Mutating a nanobody against a lipoyl-binding domain-containing protein

The target, a lipoyl-binding domain-containing protein from Bacillaceae: MMEYEVFPKRWGNGQIITSPVKGSVVCIRVETGGKVLEQELIVMIREERGNVKQILTGTNGIVDKVSVKVGDKVVRGDVLLFIKEVL

The starting binder, a 122-residue nanobody: QVQLQESGGGLVQAGDSLRLSCTTSGSPLSHLPMGWFRQAPGEEREFGASIFPSGSTDYADSVKGRFTISRDNAKNTVYLQMNSLKAEDTAVYYCAALGRRSPGSNILRLYWGQGTQVTVSS

The predicted pose of the binder on its target:
């Protein structure tokens, strides 16, 4: 079962995307320097129960930094990536 | 682990100044990007100001020229000096920090305080 969540935290001229759940990173759909559109799928995280959480962007922008890799274990609040907003 | 505690909120009049404090523990302040966010009733939490370990600062347009973020590393405290307060500045103000989940970890986490209420009456 898939769930879609958007967790933008604006920080200066960009957004910090954090994990809403504890789990393992199973997919990263973006790379540093890549363009993203609002509501675009960026990361998938598998919870311990097996559910896969889909993490979406909250803004249009350029990926500034990807802070995780596939296989990383994360908990709620861990930073996944930084997006620089584009007007 | 990083723990944050805000203080200094209160009820003030439009045009007044107020200084908020955020004390950190668990990690040296000099190694953390820090920020202040605020949330008005019924609104999403919004960015106000940030300060980086380098001393570089950043501000939301709505507070530029009125608010100043600063830090005292010896006291592990980040400040938000708020001048020329307006009714629109009424909100709960949250201190935030980017820090490592644990010593030696490359995983970053966004830490939050519990917030301090600022109410500006006209």
């Amino acid at each position: 079962m898939m769930e879609y969540e958007v967790f933008p935290k604006r920080w200066g001229n960009g957004q910090i995307i954090t994990s809403p759940v504890k789990g393992s990173v199973v997919c990263i759909r973006v790379e540093t320097g890549g363009k993203v559109l609002e509501q675009e799928l960026i990361v998938m995280i598998r919870e311990e129960r097996g559910n896969v959480k889909q993490i979406l962007t909250g803004t249009n922008g350029i990926v500034d930094k990807v802070s995780v890799k596939v296989g990383d274990k994360v908990v709620r609040g861990d930073v996944l990536l930084f997006i620089k907003e584009v007007l | 682990q990083v723990q944050l505690q805000e203080s200094g909120g209160g009820l003030v009049q439009a045009g007044d100044s107020l200084r908020l404090s955020c004390t950190t523990s668990g990690s040296p302040l000099s190694h953390l990007p820090m920020g202040w966010f605020r949330q008005a009733p019924g609104e999403e939490r919004e960015f106000g100001a940030s300060i980086f370990p380098s001393g570089s600062t950043d501000y939301a347009d709505s507070v530029k020229g009125r608010f100043t973020i600063s830090r005292d590393n010896a006291k592990n405290t980040v400040y938000l000096q708020m001048n020329s307060l307006k009714a629109e500045d009424t909100a709960v103000y949250y201190c935030a920090a980017l820090g490592r989940r644990s010593p030696g970890s490359n995983i970053l986490r966004l830490y939050w305080g519990q917030g301090t209420q600022v109410t500006v009456s006209s």

The site spans strands and loops in two parts of the target, K9 to T18 and S67 to F82, and mixes charged, polar and nonpolar residues. Numbering runs sequentially along each chain rather than by an antibody scheme. All structures and binding effects described here are computed, not measured. Each round mutates the current lead, the best binder so far. At first this is the starting nanobody, which cannot be placed reliably on the target.

Is P33L in CDR1, with D58N in CDR2, positive, negative or null for affinity? Null, by prediction. Replacing a rigid proline and removing a negative charge leaves the binder's placement uncertain, so there are no contacts to compare. Neither mutation is kept.

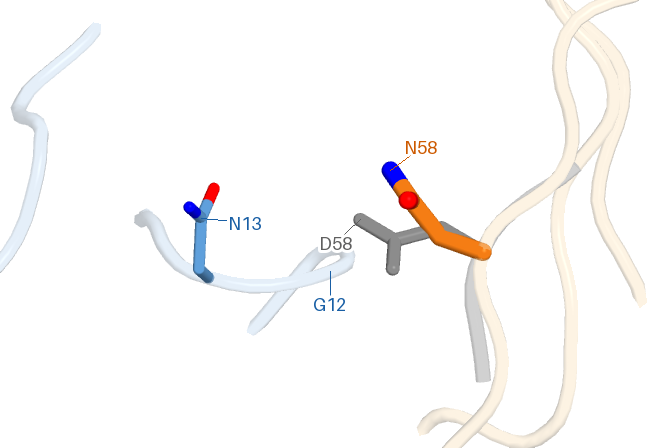
D58N is shown with target G12 and N13, with the old side chain gray, the new one orange and target residues blue. Dashes in these pictures mark polar contacts in a single prediction; only those that persist from model to model count as bonds in the text.

Is binding enhanced by A96K with L108E, both in CDR3? No, predicted binding is diminished. Two nonpolar side chains become charged, which could be costly if they must be buried, but neither design has a dependable binding mode to support that inference. The starting nanobody stays.

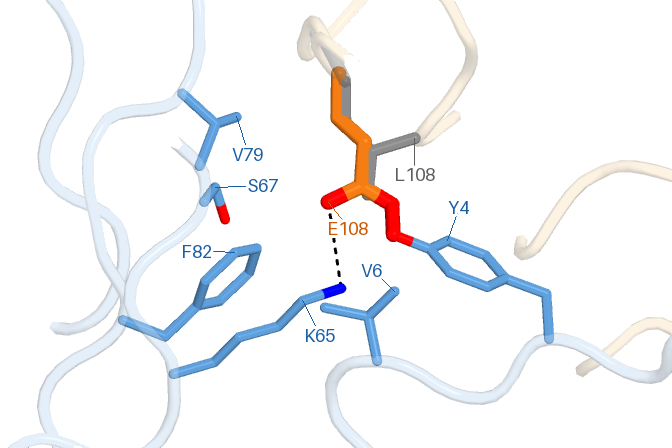
L108E is shown with target K65, S67, V79 and F82, with the old binder laid onto the new pose.

True or false: the CDR3 variant with I107R and R109N binds less tightly than the current lead? True, it is predicted to bind less tightly. The loop loses a hydrophobic side chain, and its positive charge moves two places. With placement still unresolved, no contact explains the loss, and the pair is dropped.

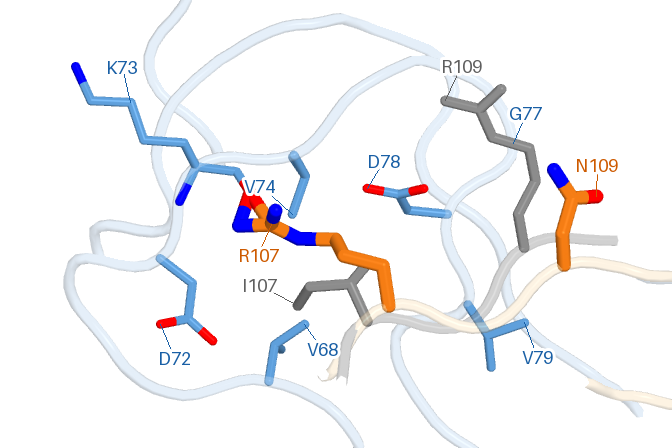
I107R and R109N appear with target D72, K73, G77 and D78.

Can R109Y with L110S be regarded as beneficial for engaging the target? No, the pair is computed to be detrimental and is discarded. CDR3 trades a charge for an aromatic ring and a leucine for a small polar residue. Without a trustworthy complex, the cause remains open.

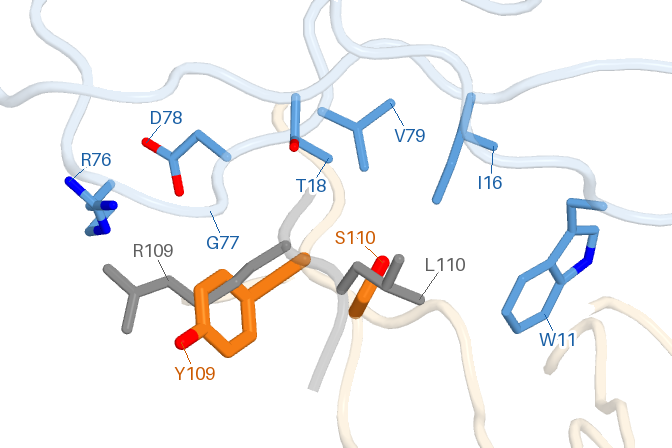
R109Y and L110S appear with target W11, T18, G77 and D78.

Would I regret ordering I107E with R109S, binding-wise? Probably; binding is expected to get worse. CDR3 becomes more negative and less hydrophobic, but there are again no reliable contacts to interpret. The current lead stands.

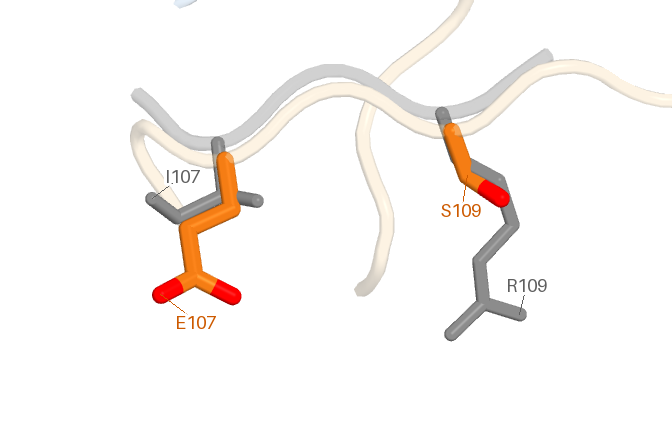
I107E and R109S are shown with the old binder laid onto the new pose and no target residue close enough to draw.

Briefly: what does A96M with L110D do to binding? Impairs it, according to the prediction. One CDR3 side chain grows and another turns acidic. How the binder sits remains unclear, so neither can be singled out, and both are dropped.

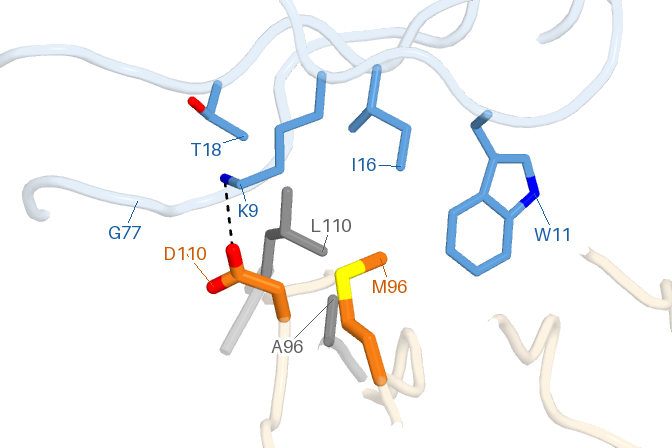
A96M and L110D are drawn with target K9, W11, I16, T18 and G77.

How does P33I with R109H rate for affinity: positive, negative or null? Positive, by a large predicted margin. The previously unplaced binder now has a well-defined pose. In CDR1, I33 rests against target W11. In CDR3, H109 lies against target G77 and hydrogen bonds to its backbone and to target D78.

Isoleucine plausibly suits the broad tryptophan ring, while histidine offers compact hydrogen-bonding groups to the target loop. Neither mutation is tested alone, so the gain belongs to the pair, which enters the current lead.

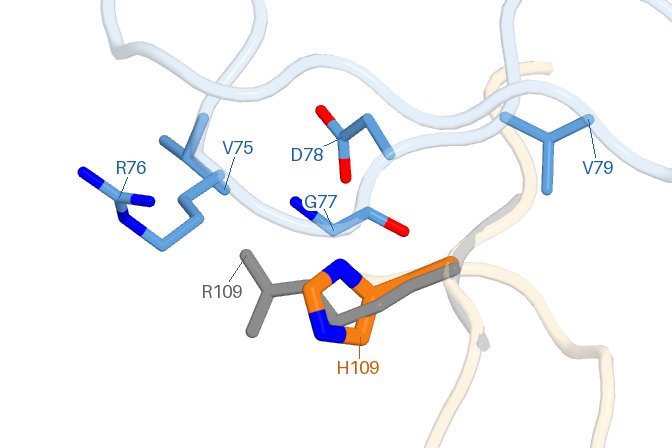
R109H is shown with target V75, R76, G77, D78 and V79.

Is binding enhanced by L110D alone? No, it is greatly diminished in the model. Binder L110 nestles among target K9, W11 and T18 and makes a backbone hydrogen bond with target G77. Aspartate keeps that bond and forms a salt bridge with K9, but gives up the W11 and T18 contacts. The pose shifts, and binder D58 gains a hydrogen bond to target N13. These polar gains apparently cannot replace leucine's nonpolar packing, so L110 stays.

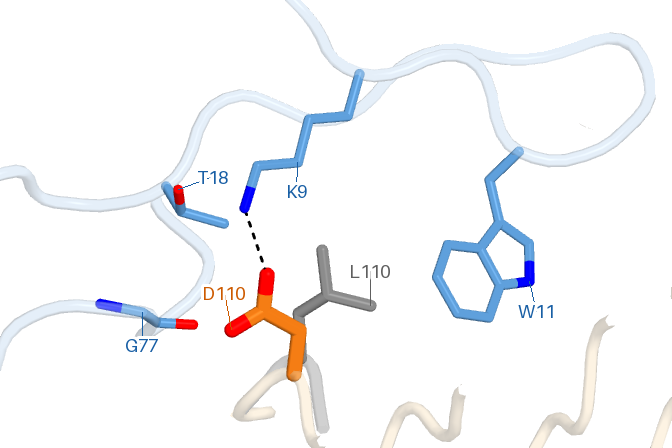
L110D is drawn with target K9, W11, T18 and G77.

True or false: L98P with R101Q, in CDR3, weakens binding relative to the current lead? True, predicted binding is far weaker. Binder L98 touches target W11 and I16. Binder R101 reaches target V75, forms a salt bridge with target D78 and hydrogen bonds to the target's K73 backbone. The variant no longer has a reliable pose and is rejected. Proline may distort the loop, and glutamine cannot supply the charge, so either could be responsible.

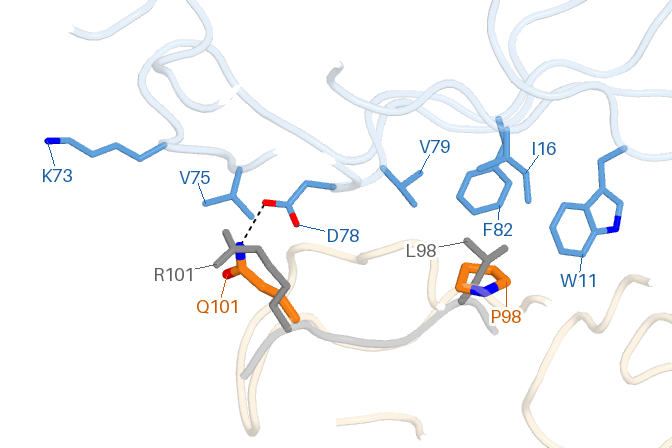
L98P and R101Q appear with target W11, I16, K73, V75 and D78.

Can L108I be regarded as beneficial for engaging the target? Yes, it is predicted to be beneficial. Both side chains contact target V79, and both designs keep a backbone hydrogen bond with it, but isoleucine loses leucine's contact with target F82. The contacts alone do not explain the gain. Branching next to the backbone may favor the extended shape that pairs CDR3 with the target. L108I joins the current lead.

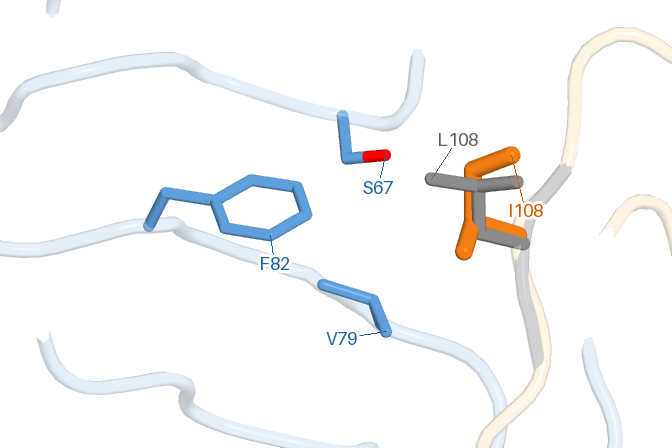
L108I is shown with target S67, V79 and F82.

Is I107N something I'd regret ordering? Probably; modelled binding gets worse. Binder I107 lies against target D72 and D78. Asparagine still touches D78 and adds hydrogen bonds to it and to the target's K73 backbone, but loses the D72 contact. The new bonds may not repay the cost of stripping water from an amide. I107 is retained.

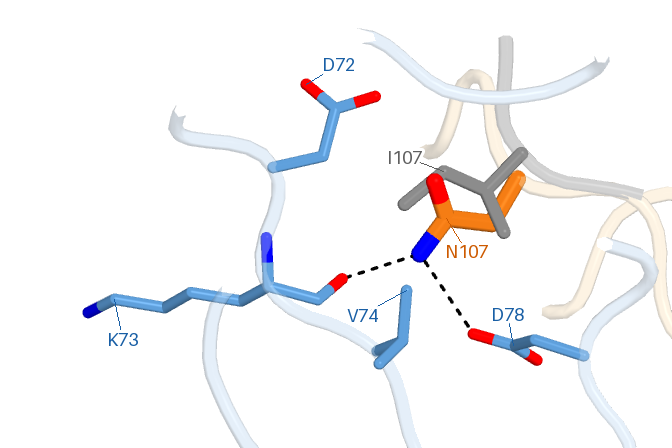
I107N is drawn with target D72, K73, V74 and D78.

In brief, how does I33L with L110T affect binding? It is predicted to impair it severely. Binder position 33 still touches target W11. Threonine at 110 keeps the backbone bond to target G77 and adds another hydrogen bond there, but loses leucine's packing against target K9, W11 and T18.

Binder S50 and W112 also part from target W11 and K9, respectively, and binder H109 loses its bond to the G77 backbone. The shorter residue at 110 is the likelier cause, given L110D, though I33L may contribute. Neither is kept.

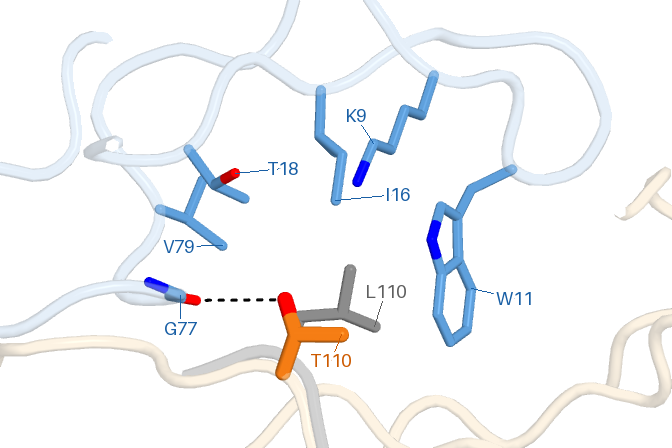
L110T appears with target K9, W11, T18 and G77.

Would you rate I108E positive, negative or null for affinity? Negative, by prediction. Glutamate preserves isoleucine's backbone bond and contact with target V79, reaches target F82 and forms a salt bridge with target K65. These additions do not explain a loss. Perhaps a charge beside nonpolar residues costs more than the salt bridge returns. I108 stays.

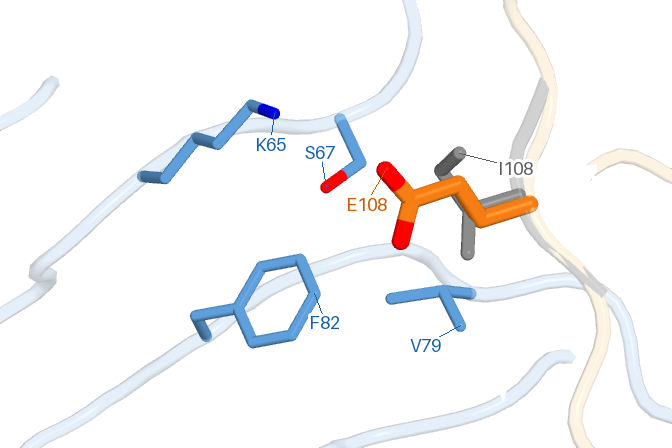
I108E is shown with target K65, S67, V79 and F82.

Is binding enhanced by M34V in CDR1 with A97W in CDR3? No, computed binding is sharply diminished. Both original residues only graze target W11. Valine does likewise, while the new tryptophan finds no lasting target contact. Binder L98 gains target F82, but binder W112 loses target K9. The mutations may disturb the nanobody's own packing and thus its loops. Both are discarded.

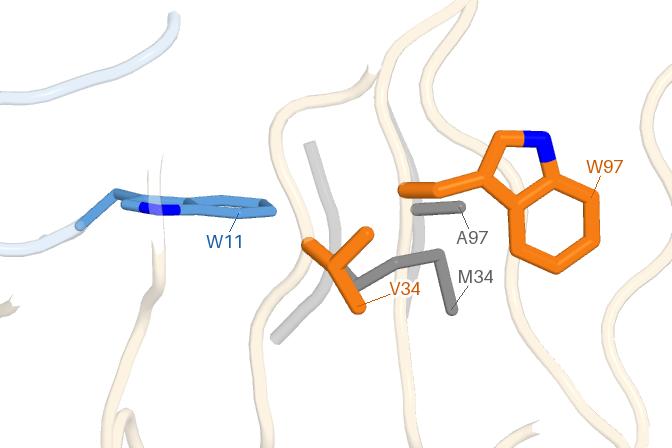
M34V and A97W are drawn with target W11.

True or false: the variant with I33N and D58N binds less tightly than the current lead? False; it is predicted to bind more tightly. Binder N33 keeps isoleucine's contact with target W11 and adds a hydrogen bond to it. Binder N58 still touches target G12 but loses aspartate's bond to the target's N13 backbone, while the backbone of binder Y59 gains a bond to target R10.

An amide may suit W11 because tryptophan offers hydrogen bonding as well as a nonpolar face. The mutations' separate contributions are unknown, and both enter the current lead.

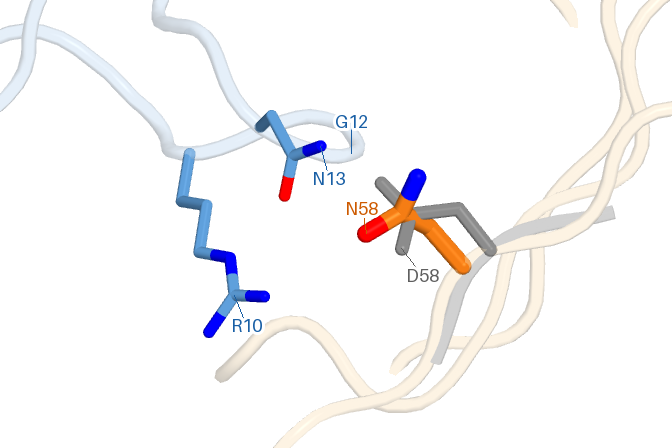
D58N appears with target R10, G12 and N13.

Can N33D with I108L be considered beneficial for engagement? No, the pair is expected to be detrimental. Binder D33 touches target W11 without asparagine's hydrogen bond, and binder S50 loses its W11 contact. Leucine at 108 keeps the interactions with target V79 and regains target F82, while binder L98 picks up target I16. Since I108L reverses an earlier gain, aspartate cannot take the blame alone. The current lead is unchanged.

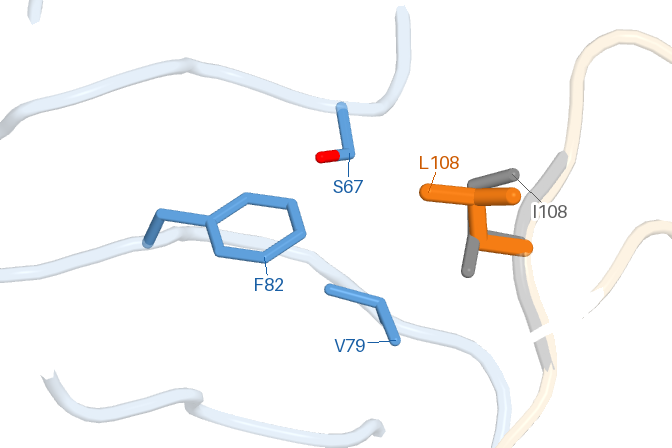
I108L is shown with target S67, V79 and F82.

Would I regret ordering G35F with L98M? Probably; predicted binding gets much worse. In CDR1, G35 just brushes target W11, whereas phenylalanine makes no consistent target contact. Binder position 98 leaves W11 for target I16, V79 and F82. The pose shifts, binder N33 loses its bond and contact with W11, and binder F47 loses target R10. A bulky ring may crowd the space W11 occupies, though the pair does not isolate that effect. Both are dropped.

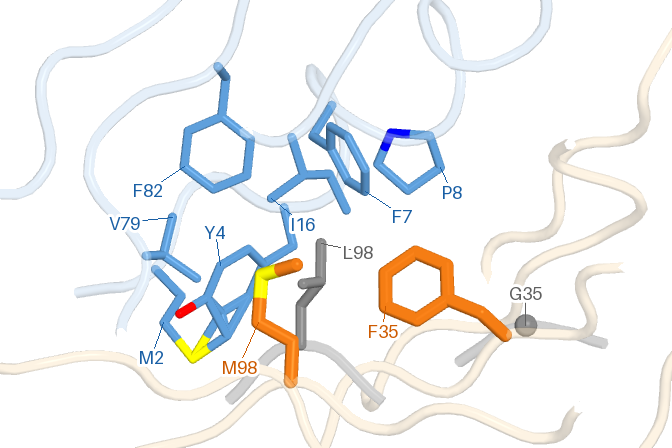
G35F and L98M are drawn with target residues including I16, V79 and F82.

Briefly: I108T with L110R, and binding? Greatly impaired, in the prediction. Binder I108 and L110 pair with the backbone of target V79 and G77 and supply nonpolar packing, while the variant cannot be placed with confidence. Polar and charged replacements probably fit these surfaces poorly, consistent with I108E and L110D. Neither is carried forward.

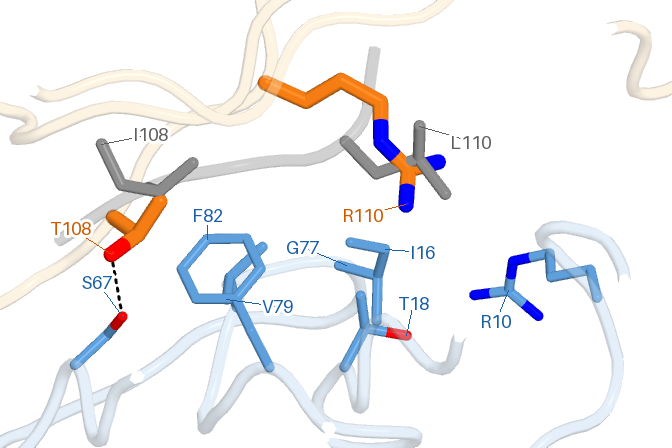
I108T and L110R appear with target I16, T18, G77, V79 and F82.

Is M34F with H109Y positive, negative or null for affinity? Strongly negative, as modelled. Binder position 34 still only skims target W11. Tyrosine at 109 lies against target V75, G77 and D78 but lacks histidine's hydrogen bonds to the G77 backbone and D78. Losing those bonds may matter, as may fitting phenylalanine within the nanobody. The current lead stands.

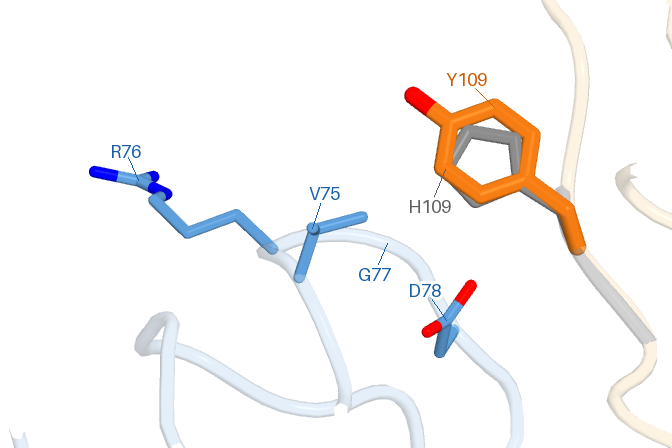
H109Y is shown with target V75, R76, G77 and D78.

The best design overall carries P33N, D58N, L108I and R109H. Its interface is confidently modelled, and it is predicted to bind far better than the start.

Its sequence: QVQLQESGGGLVQAGDSLRLSCTTSGSPLSHLNMGWFRQAPGEEREFGASIFPSGSTNYADSVKGRFTISRDNAKNTVYLQMNSLKAEDTAVYYCAALGRRSPGSNIIHLYWGQGTQVTVSS

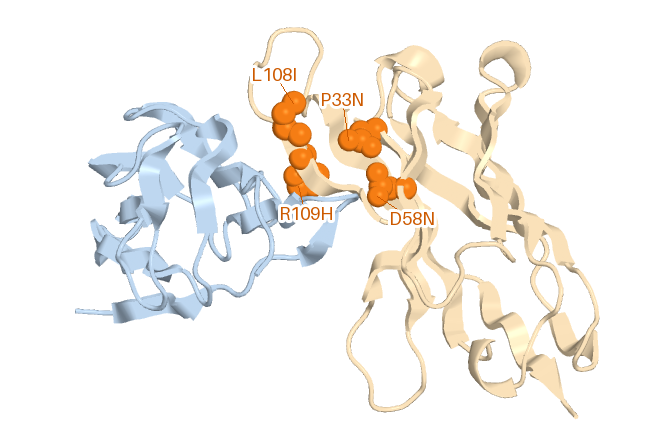
The whole final complex is shown with the target pale blue, the binder pale orange and the side chains that differ from the start as orange spheres.

The predictions favor a binder that surrounds target W11 with mostly nonpolar side chains. Binder F37 and F47 in the framework, S50 in CDR2, and A96, L98 and L110 in CDR3 provide that surface, while the small amide of N33 adds a hydrogen bond. Nearby, binder N58, Y59 and W112 meet target G12, R10 and K9, respectively.

They also favor a CDR3 that runs along target G77 to V79, pairing backbones through binder positions 108 and 110. Single mutations support hydrophobic side chains here: isoleucine at 107 and 108, and leucine at 110. Paired mutations suggest, less directly, a hydrogen-bonding histidine at 109 and a positive arginine at 101, both facing target D78.

The predictions disfavor polar or charged replacements at binder positions 107, 108 and 110, even when these add hydrogen bonds or salt bridges. On the evidence of pairs only, they also argue against large aromatic residues at 34, 35 and 97, proline at 98 and tyrosine at 109.